Nanobody edits against a Bradyrhizobium DJ-1/PfpI family protein

The target is a DJ-1/PfpI family protein from Bradyrhizobium, possibly a single domain of it. Its site is largely hydrophobic, combining a helical stretch with neighbouring strands and loops.

Target sequence: MKIGIPVYDGVDMLDVAGPFEMFDWAGFDVEIVAAKPGMKRFRNRGFPFEVAKSFAECAQYDAVWIPGGDRAALTEIINDPHRTYFHFLTKQAPGAKYMCSVCEGAMLFASSGLLDGYFATTHWPSWSASRRSFRR

Starting nanobody: QVQLAESGGGLVQPGGSLRLSCSASGGSFDFLLVGWYRQAPGKQRELVASILDFGVSLTNYADSVKGRFTISRDNVEKRVYLEMNNLKPEDTAVYYCNARSFSSNYWGQGTQVTVSS

A model of the two together, with the target as the first chain:
């Protein structure tokens, strides 16, 4: 099972590293991907990290994990005239078994338009994860 | 402190079936990850099957056992199971139960499975 974590500048460290470690422990093939390859920074501390794979280079994932981040970063993504992040989500959704969000990542998932006309009743864990099944 | 105990191993002929059980005692059973690993003589321990629970439940299987083995979990009885069907000689190993969260990681002592004519 292949899992994609679409990150961005200002993404929350725990929303990326925690799930990455859990998926790796479970034996899943997990990838960190971004709109552009290169250096990013985690929210708050400015801790840098490098992303090698872009949205344009990635394969179809079985699950997509949408992390939260800085308000400024979320605003930039939501207001992006090219809608690069949302095109990635829309491209992945038909072939993905799960589309998951955590923390502020739920705002990005909702802003993608993928939830229009559908409700998924989900139980959100108390300490950071939200999950919504997408079916059309 | 949680203790894990495996049972259900044994000697079985090729094509046979076994059901492994792992029982947990001495604490809560709210682990994010439960799984079965195996180690054959002279080989490294490998993941056989896992269940990751984080609001949804995701299962994973090694390619060598996919379609033949089924992992399941009972949180009320604090048990993890591995149904093994159509067993092959290459499935011969010591099988270990594992349960973990971010702050904890428990292993059982193992149960021997031997597939031989």
């Amino acid at each position: 099972m292949k899992i994609g974590i679409p990150v961005y500048d200002g993404v929350d460290m725990l929303d990326v590293a925690g799930p990455f470690e859990m998926f790796d422990w479970a034996g899943f093939d997990v990838e960190i991907v971004a709109a552009k390859p290169g250096m990013k920074r985690f929210r708050n501390r400015g801790f840098p990290f490098e992303v090698a794979k872009s949205f344009a280079e990635c394969a179809q994932y079985d699950a997509v994990w949408i992390p939260g981040g800085d308000r400024a970063a979320l605003t930039e993504i939501i207001n992006d005239p090219h809608r690069t992040y949302f095109h990635f989500l829309t491209k992945q959704a038909p072939g993905a078994k799960y589309m998951c969000s955590v923390c502020e990542g739920a705002m990005l998932f909702a802003s993608s338009g993928l939830l229009d006309g559908y409700f998924a009743t989900t139980h959100w864990p108390s300490w950071s994860a939200s999950r919504r099944s997408f079916r059309r | 402190q949680v203790q894990l105990a495996e049972s259900g191993g044994g000697l079985v002929q090729p094509g046979g079936s076994l059901r492994l059980s792992c029982s947990a005692s001495g604490g809560s059973f709210d682990f994010l990850l439960v799984g079965w690993y195996r180690q054959a003589p002279g080989k490294q321990r490998e993941l056989v099957a896992s269940i990751l629970d984080f609001g949804v439940s995701l299962t994973n299987y090694a390619d060598s056992v996919k379609g033949r083995f089924t992992i399941s979990r009972d949180n009320v009885e604090k048990r993890v199971y591995l149904e093994m069907n159509n067993l092959k000689p290459e499935d011969t190993a010591v099988y270990y139960c594992n349960a973990r969260s971010f702050s904890s990681n428990y292993w059982g002592q193992g149960t021997q499975v031997t597939v031989s004519s």

Both chains are numbered sequentially, without an antibody numbering scheme. At the start, the binder's CDR1 and CDR3 face the target's helix around Met22, Trp25 and Ala26, while CDR2 extends from that helix toward the strand residues Trp65 and Tyr98. All structures and binding effects here come from computation, not measurement. Each mutant is built on and compared with the baseline, the best design so far.

1. L32R is predicted to improve binding. In CDR1, Leu32 lies against the target's Met22 and Trp127, whereas Arg32 only brushes Met22, Trp124 and Pro125. The binder's Phe54 also gains the target's Cys100. A flexible, charged side chain may suit this partly exposed position, though the contacts alone do not explain the gain. Arg32 enters the baseline.

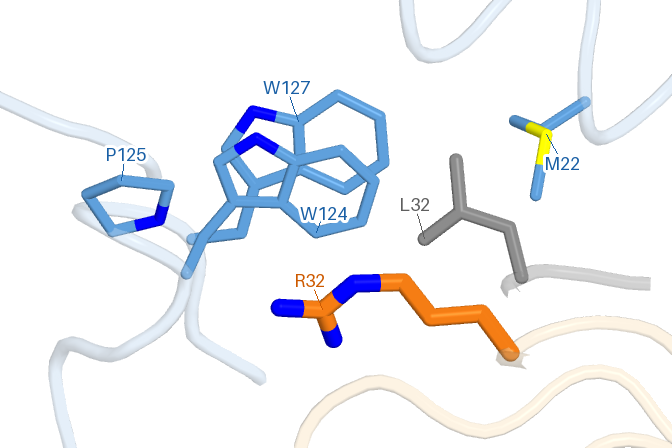
L32R, with the old side chain in gray, the new one in orange, and the target's Met22, Trp124, Pro125 and Trp127 in blue. Here and below, any dashes link polar atoms that lie close in one sampled model; the text goes by what most predictions agree on, which may be fewer bonds.

2. L52A+R100S ranks far lower. Leu52 in CDR2 fits among the target's Met22, Phe23, Ala26 and Phe28, and Arg100 in CDR3 rests against its Trp25. The mutant cannot be placed reliably. Shortening both side chains probably removes needed nonpolar surface, but their effects cannot be separated.

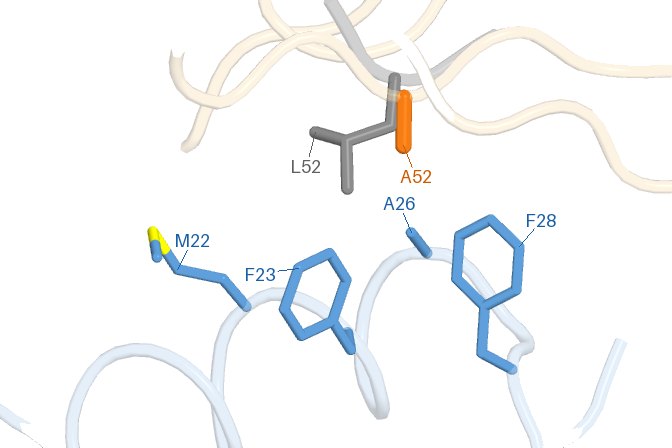
L52A beside the target's Met22, Phe23, Ala26 and Phe28.

3. With F54M+V56I+L58W, all in CDR2, predicted affinity increases. Trp58 keeps leucine's contacts with the target's Met1, Phe28 and Tyr98 and adds Ile3, Phe23, Ala63, Trp65 and Cys100. Met54 retains the target's Phe23 and Trp65, trading Cys100 for Pro19 and Met22. Ile56 meets the target's Tyr98 as valine does, while the binder's Leu52 loses Phe28. The broad indole ring filling a hydrophobic hollow is a plausible cause, but it is not tested alone. All three edits carry forward.

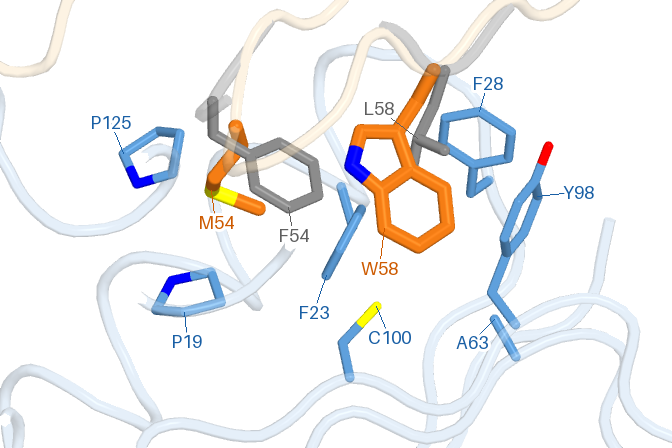
F54M and L58W with target residues including Pro19, Phe23, Phe28, Ala63, Tyr98 and Cys100.

4. I56F leaves predicted binding about the same. Ile56 touches the target's Tyr98, but Phe56 finds no lasting partner. Small gains by the binder's Leu33, Leu52 and Asn60 accompany losses by Met54 and Trp58. The contact from position 56 appears dispensable, and the baseline keeps isoleucine.

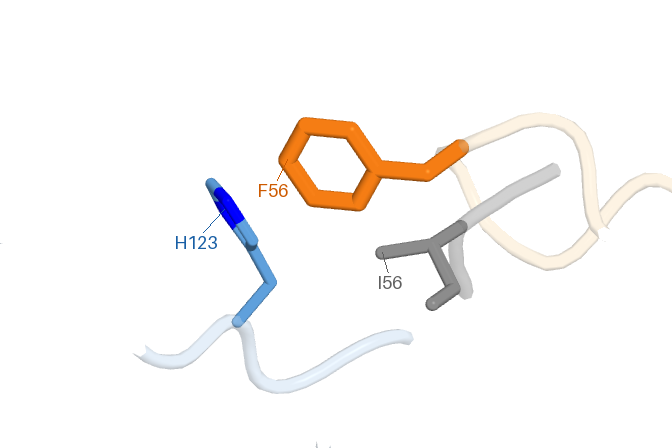
I56F near the target's His123, with the old binder laid onto the new pose.

5. For M54F+S101D, predicted binding is stronger. The restored Phe54 keeps only Trp65 from methionine's target contacts, dropping Pro19, Met22 and Phe23. Asp101 in CDR3 grazes the target's Met22 and Trp25, just as serine does. The binder's Leu33 gains Met22, and its Trp58 loses Trp65. These contacts offer no clear explanation, and neither edit can be credited alone. Both join the baseline.

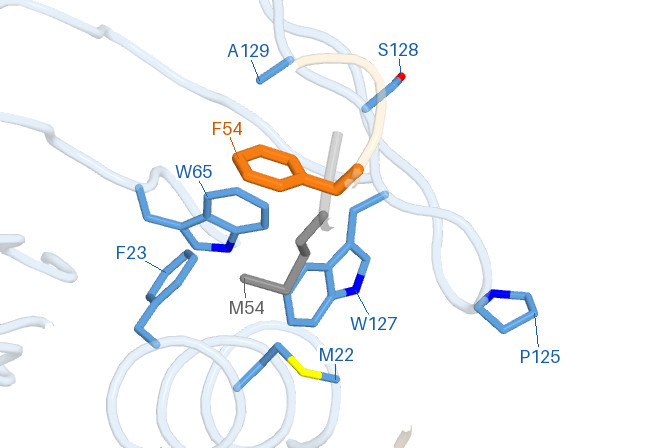
M54F with the target's Met22, Phe23, Trp65, Pro125, Trp127, Ser128 and Ala129.

6. S50D+L52Y+D101N is predicted to impair binding severely, and no dependable pose emerges. In the baseline, Ser50 in CDR2 hydrogen-bonds to the backbone of the target's Ala26, with Leu52 seated alongside and Asp101 only marginally involved. A negative charge by that backbone and a bulky phenol among nonpolar residues could each be disruptive. The baseline stands.

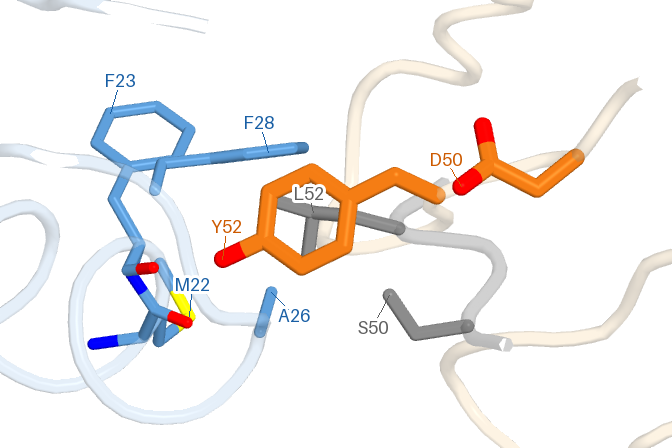
S50D and L52Y by the target's Met22, Phe23, Ala26 and Phe28.

7. F102L ranks about level with the baseline. In CDR3, Phe102 covers the target's Gly18, Met22, Trp25 and Trp127, and leucine keeps all but Trp127. The binder's Tyr37 gains a hydrogen bond to the Trp25 backbone and Asn60 gains contact with Gly27, while Leu33 loses Met22. An aromatic ring seems unnecessary here, though Phe102 stays.

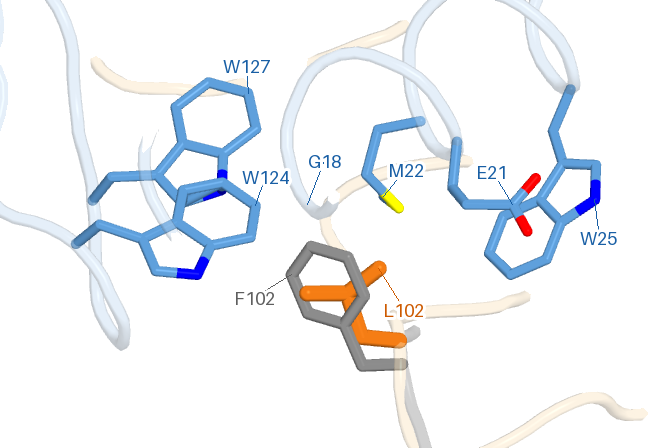
F102L with the target's Gly18, Glu21, Met22, Trp25, Trp124 and Trp127.

8. Predicted affinity decreases sharply with I56P+T59S+R100L. Pro56 gives up the target's Tyr98, while Ser59 still skims Phe28 and Leu100 still meets Trp25. The pose shifts: the binder's Ser57 gains a hydrogen bond to Tyr98, but Ser50 loses its close fit against Ala26 and Trp58 loses Ile3. Since mutant 4 tolerates losing the Tyr98 contact, a proline-distorted CDR2 or the missing arginine is a likelier cause. None of the edits is kept.

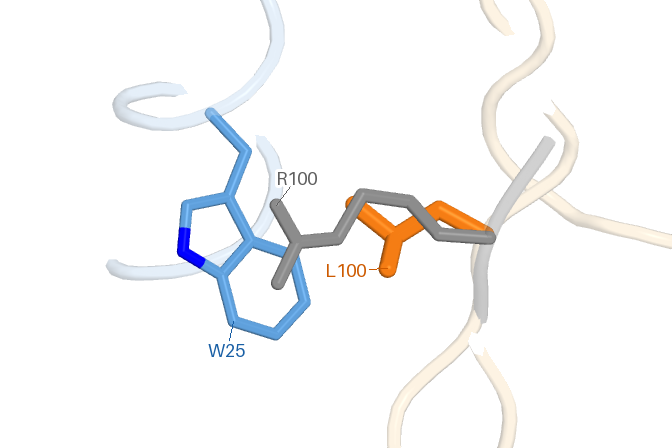
R100L against the target's Trp25.

9. L52Y+I56W+T59I ranks well below the baseline. Tyr52 holds the target's Met22 and Phe23 but loses Ala26 and Phe28. Trp56 adds the target's Cys100 to Tyr98, and Ile59 remains peripheral. The binder's Trp58 loses Ile3, and its Phe102 trades Trp127 for Glu21. The larger rings may keep CDR2 from seating fully.

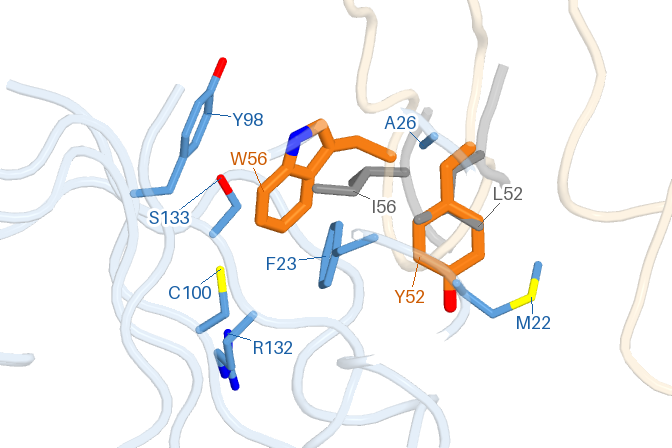
L52Y and I56W with target residues including Met22, Phe23, Ala26, Tyr98 and Cys100.

10. With L33W+F102H, predicted binding is much weaker, and the binder's placement becomes uncertain. The original Leu33 in CDR1 sits against the target's Met22, Trp25 and Ala26, and Phe102 covers the adjoining patch. Tryptophan may crowd the helix, while histidine brings polarity to a nonpolar surface. Either could account for the loss.

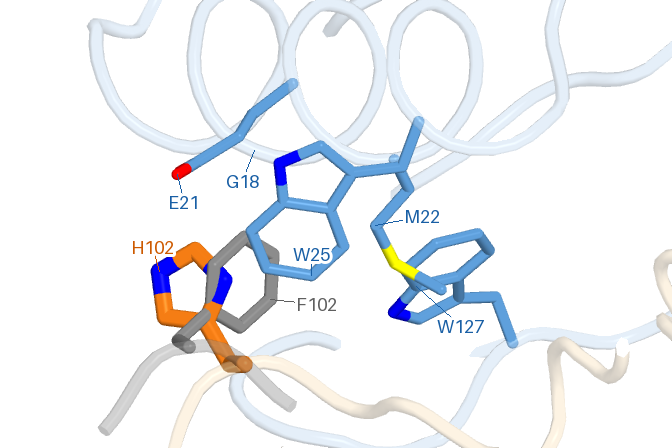
F102H with the target's Gly18, Glu21, Met22, Trp25 and Trp127.

11. L33A+W58I+T59V causes a large drop in predicted affinity. No trustworthy pose is available to show the new contacts. The edits shrink both Leu33, on the target's helix, and Trp58, in the hollow, so lost hydrophobic burial is a reasonable inference. Thr59 has little contact to lose.

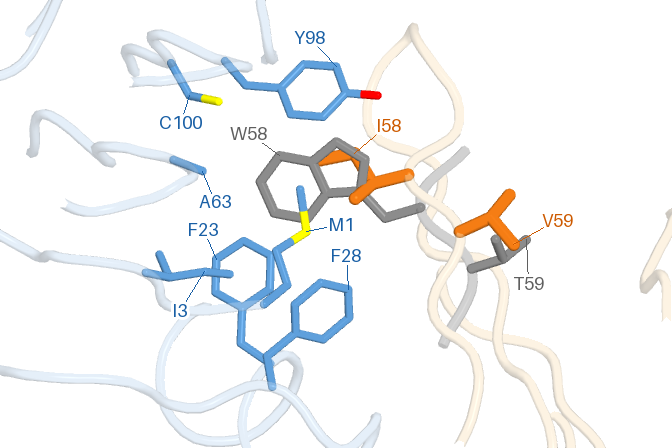
W58I and T59V near the target's Met1, Ile3, Phe23, Phe28, Ala63, Tyr98 and Cys100.

12. S50K+F54Y+R100Y also ranks far lower, without a credible pose. It replaces the serine bonded to the target's Ala26, the phenylalanine against Trp65 and the arginine against Trp25. A long, charged lysine seems ill suited to serine's close approach to the backbone, but the two tyrosines may contribute.

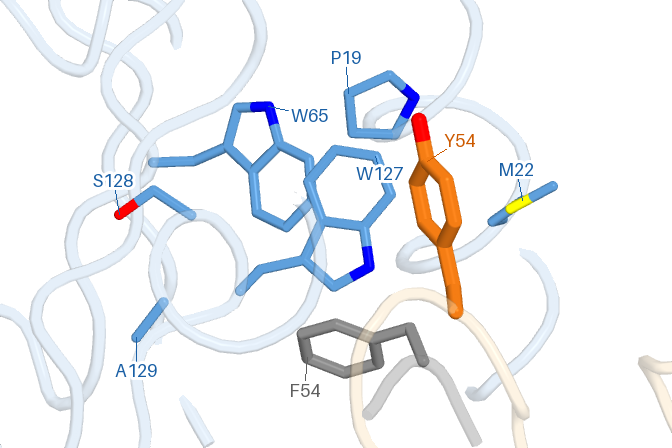
F54Y with the target's Pro19, Met22, Trp65, Trp127, Ser128 and Ala129.

13. L33Y+S50L+F102L is predicted to impair binding greatly. The pose moves, and the binder's Tyr33 and Arg100 form hydrogen bonds to the backbone of the target's Met22 and Trp25, respectively. Leu50 touches Ala26 but lacks serine's hydrogen bond, Leu102 has no stable contact, and Trp58 loses Ile3. F102L alone is neutral in mutant 7, which points toward the added bulk at 33 or 50.

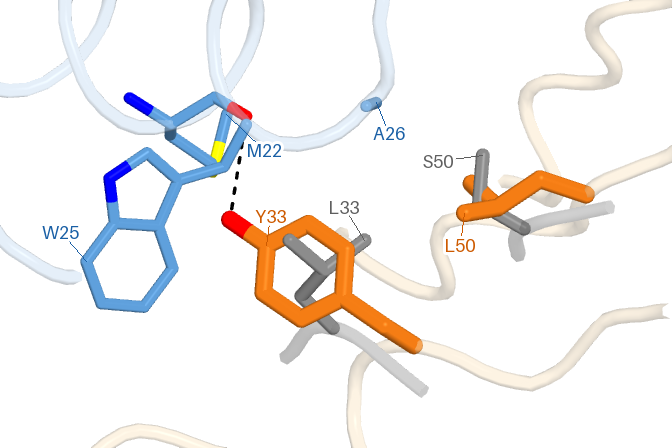
L33Y and S50L against the target's Met22, Trp25 and Ala26.

14. Predicted binding is far weaker for L33I+L52F+G55A. Ile33 preserves leucine's contacts, and Ala55 in CDR2 reaches the target's Phe119, where glycine has no regular partner. Phe52, like Tyr52, loses the target's Ala26 and Phe28. The binder's Asn60 loses its hydrogen bond to Ala26, and Trp58 swaps Ile3 for Trp65. A poor fit at 52 is plausible, as is strain from replacing the loop glycine.

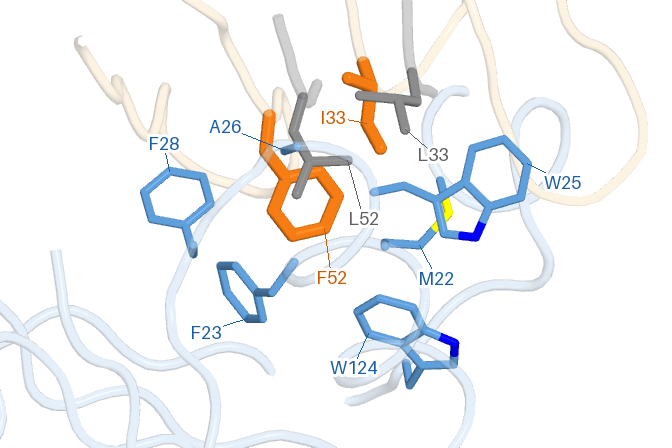
L33I and L52F with the target's Met22, Phe23, Trp25, Ala26, Phe28 and Trp124.

15. R32F alone ranks much lower. Arg32 contacts the target's Met22, whereas Phe32 lies against Trp25 in a shifted pose. The binder's Phe54 gains Pro19, Met22 and Phe23, but Leu33 loses Met22 and Ser50 loses Ala26 altogether, including its hydrogen bond. Together with mutant 1, this suggests that position 32 suits a flexible, polar side chain better than a hydrophobic one.

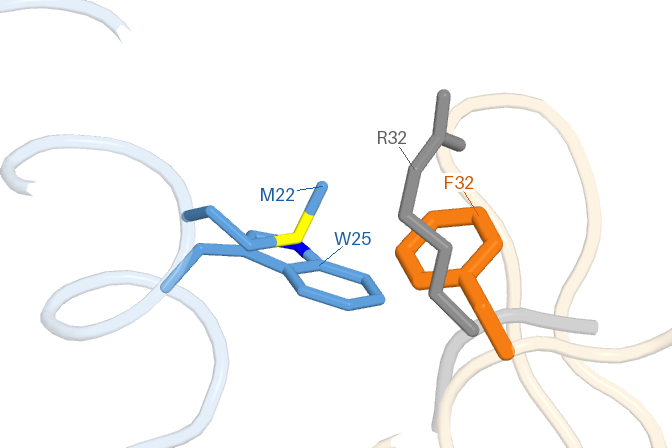
R32F near the target's Met22 and Trp25, with the old binder laid onto the new pose.

16. With L52M+F54Q+F102W, predicted affinity decreases steeply. Met52 loses the target's Ala26 and Phe28, Gln54 retains Trp65, and Trp102 keeps Gly18, Met22 and Trp25 but not Trp127. The binder's Trp58 again loses Ile3. Methionine may lack the branched shape this spot needs, although the polar glutamine and larger tryptophan could share responsibility.

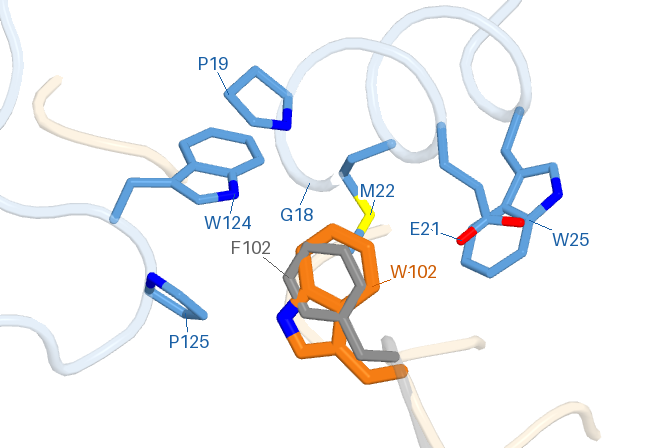
F102W with target residues including Gly18, Glu21, Met22, Trp25 and Trp124.

The best design overall is mutant 5, which differs from the start by L32R+V56I+L58W+S101D. Its predicted binding is far stronger than the starting nanobody's, and its modelled interface is moderately confident.

Final design: QVQLAESGGGLVQPGGSLRLSCSASGGSFDFRLVGWYRQAPGKQRELVASILDFGISWTNYADSVKGRFTISRDNVEKRVYLEMNNLKPEDTAVYYCNARDFSSNYWGQGTQVTVSS

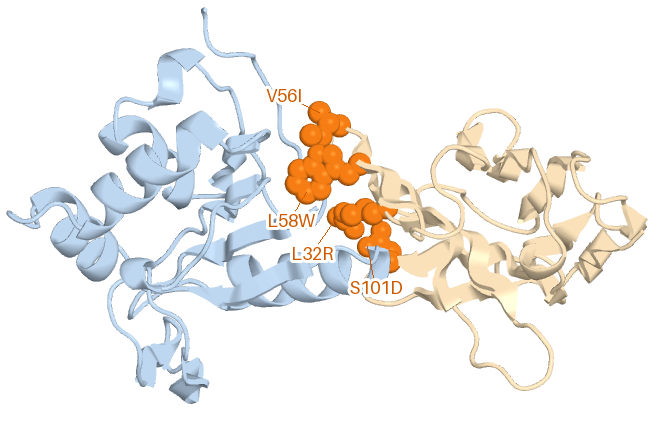
The final complex, with the target in pale blue, the binder in pale orange, and side chains that differ from the start as orange spheres.

The predictions favor a binder with closely fitted hydrophobic side chains along the target's helix and a large ring in the adjacent hollow. Leu33 and Leu52 cover the target's Met22 to Phe28 stretch, while Trp58 reaches Ile3, Phe23, Phe28, Ala63, Tyr98 and Cys100. The binder's small, polar Ser50 and framework Asn60 hydrogen-bond to the target's backbone at Ala26, with Asn60 also bonding to Gly27. In CDR3, Arg100 rests against the target's Trp25, and position 102 takes phenylalanine or leucine. Arginine is preferred at binder position 32, while Phe54 and Asp101 are supported only as a pair. Position 56 accepts isoleucine or phenylalanine.

The predictions disfavor phenylalanine at 32 and combinations that replace the binder's Leu33, Ser50, Leu52, Trp58 or Arg100, although none of those five positions is tested alone. Warning signs are Trp58 withdrawing from the target's Ile3 and the loss of backbone hydrogen bonds to Ala26. In these models, new contacts elsewhere do not make up for either.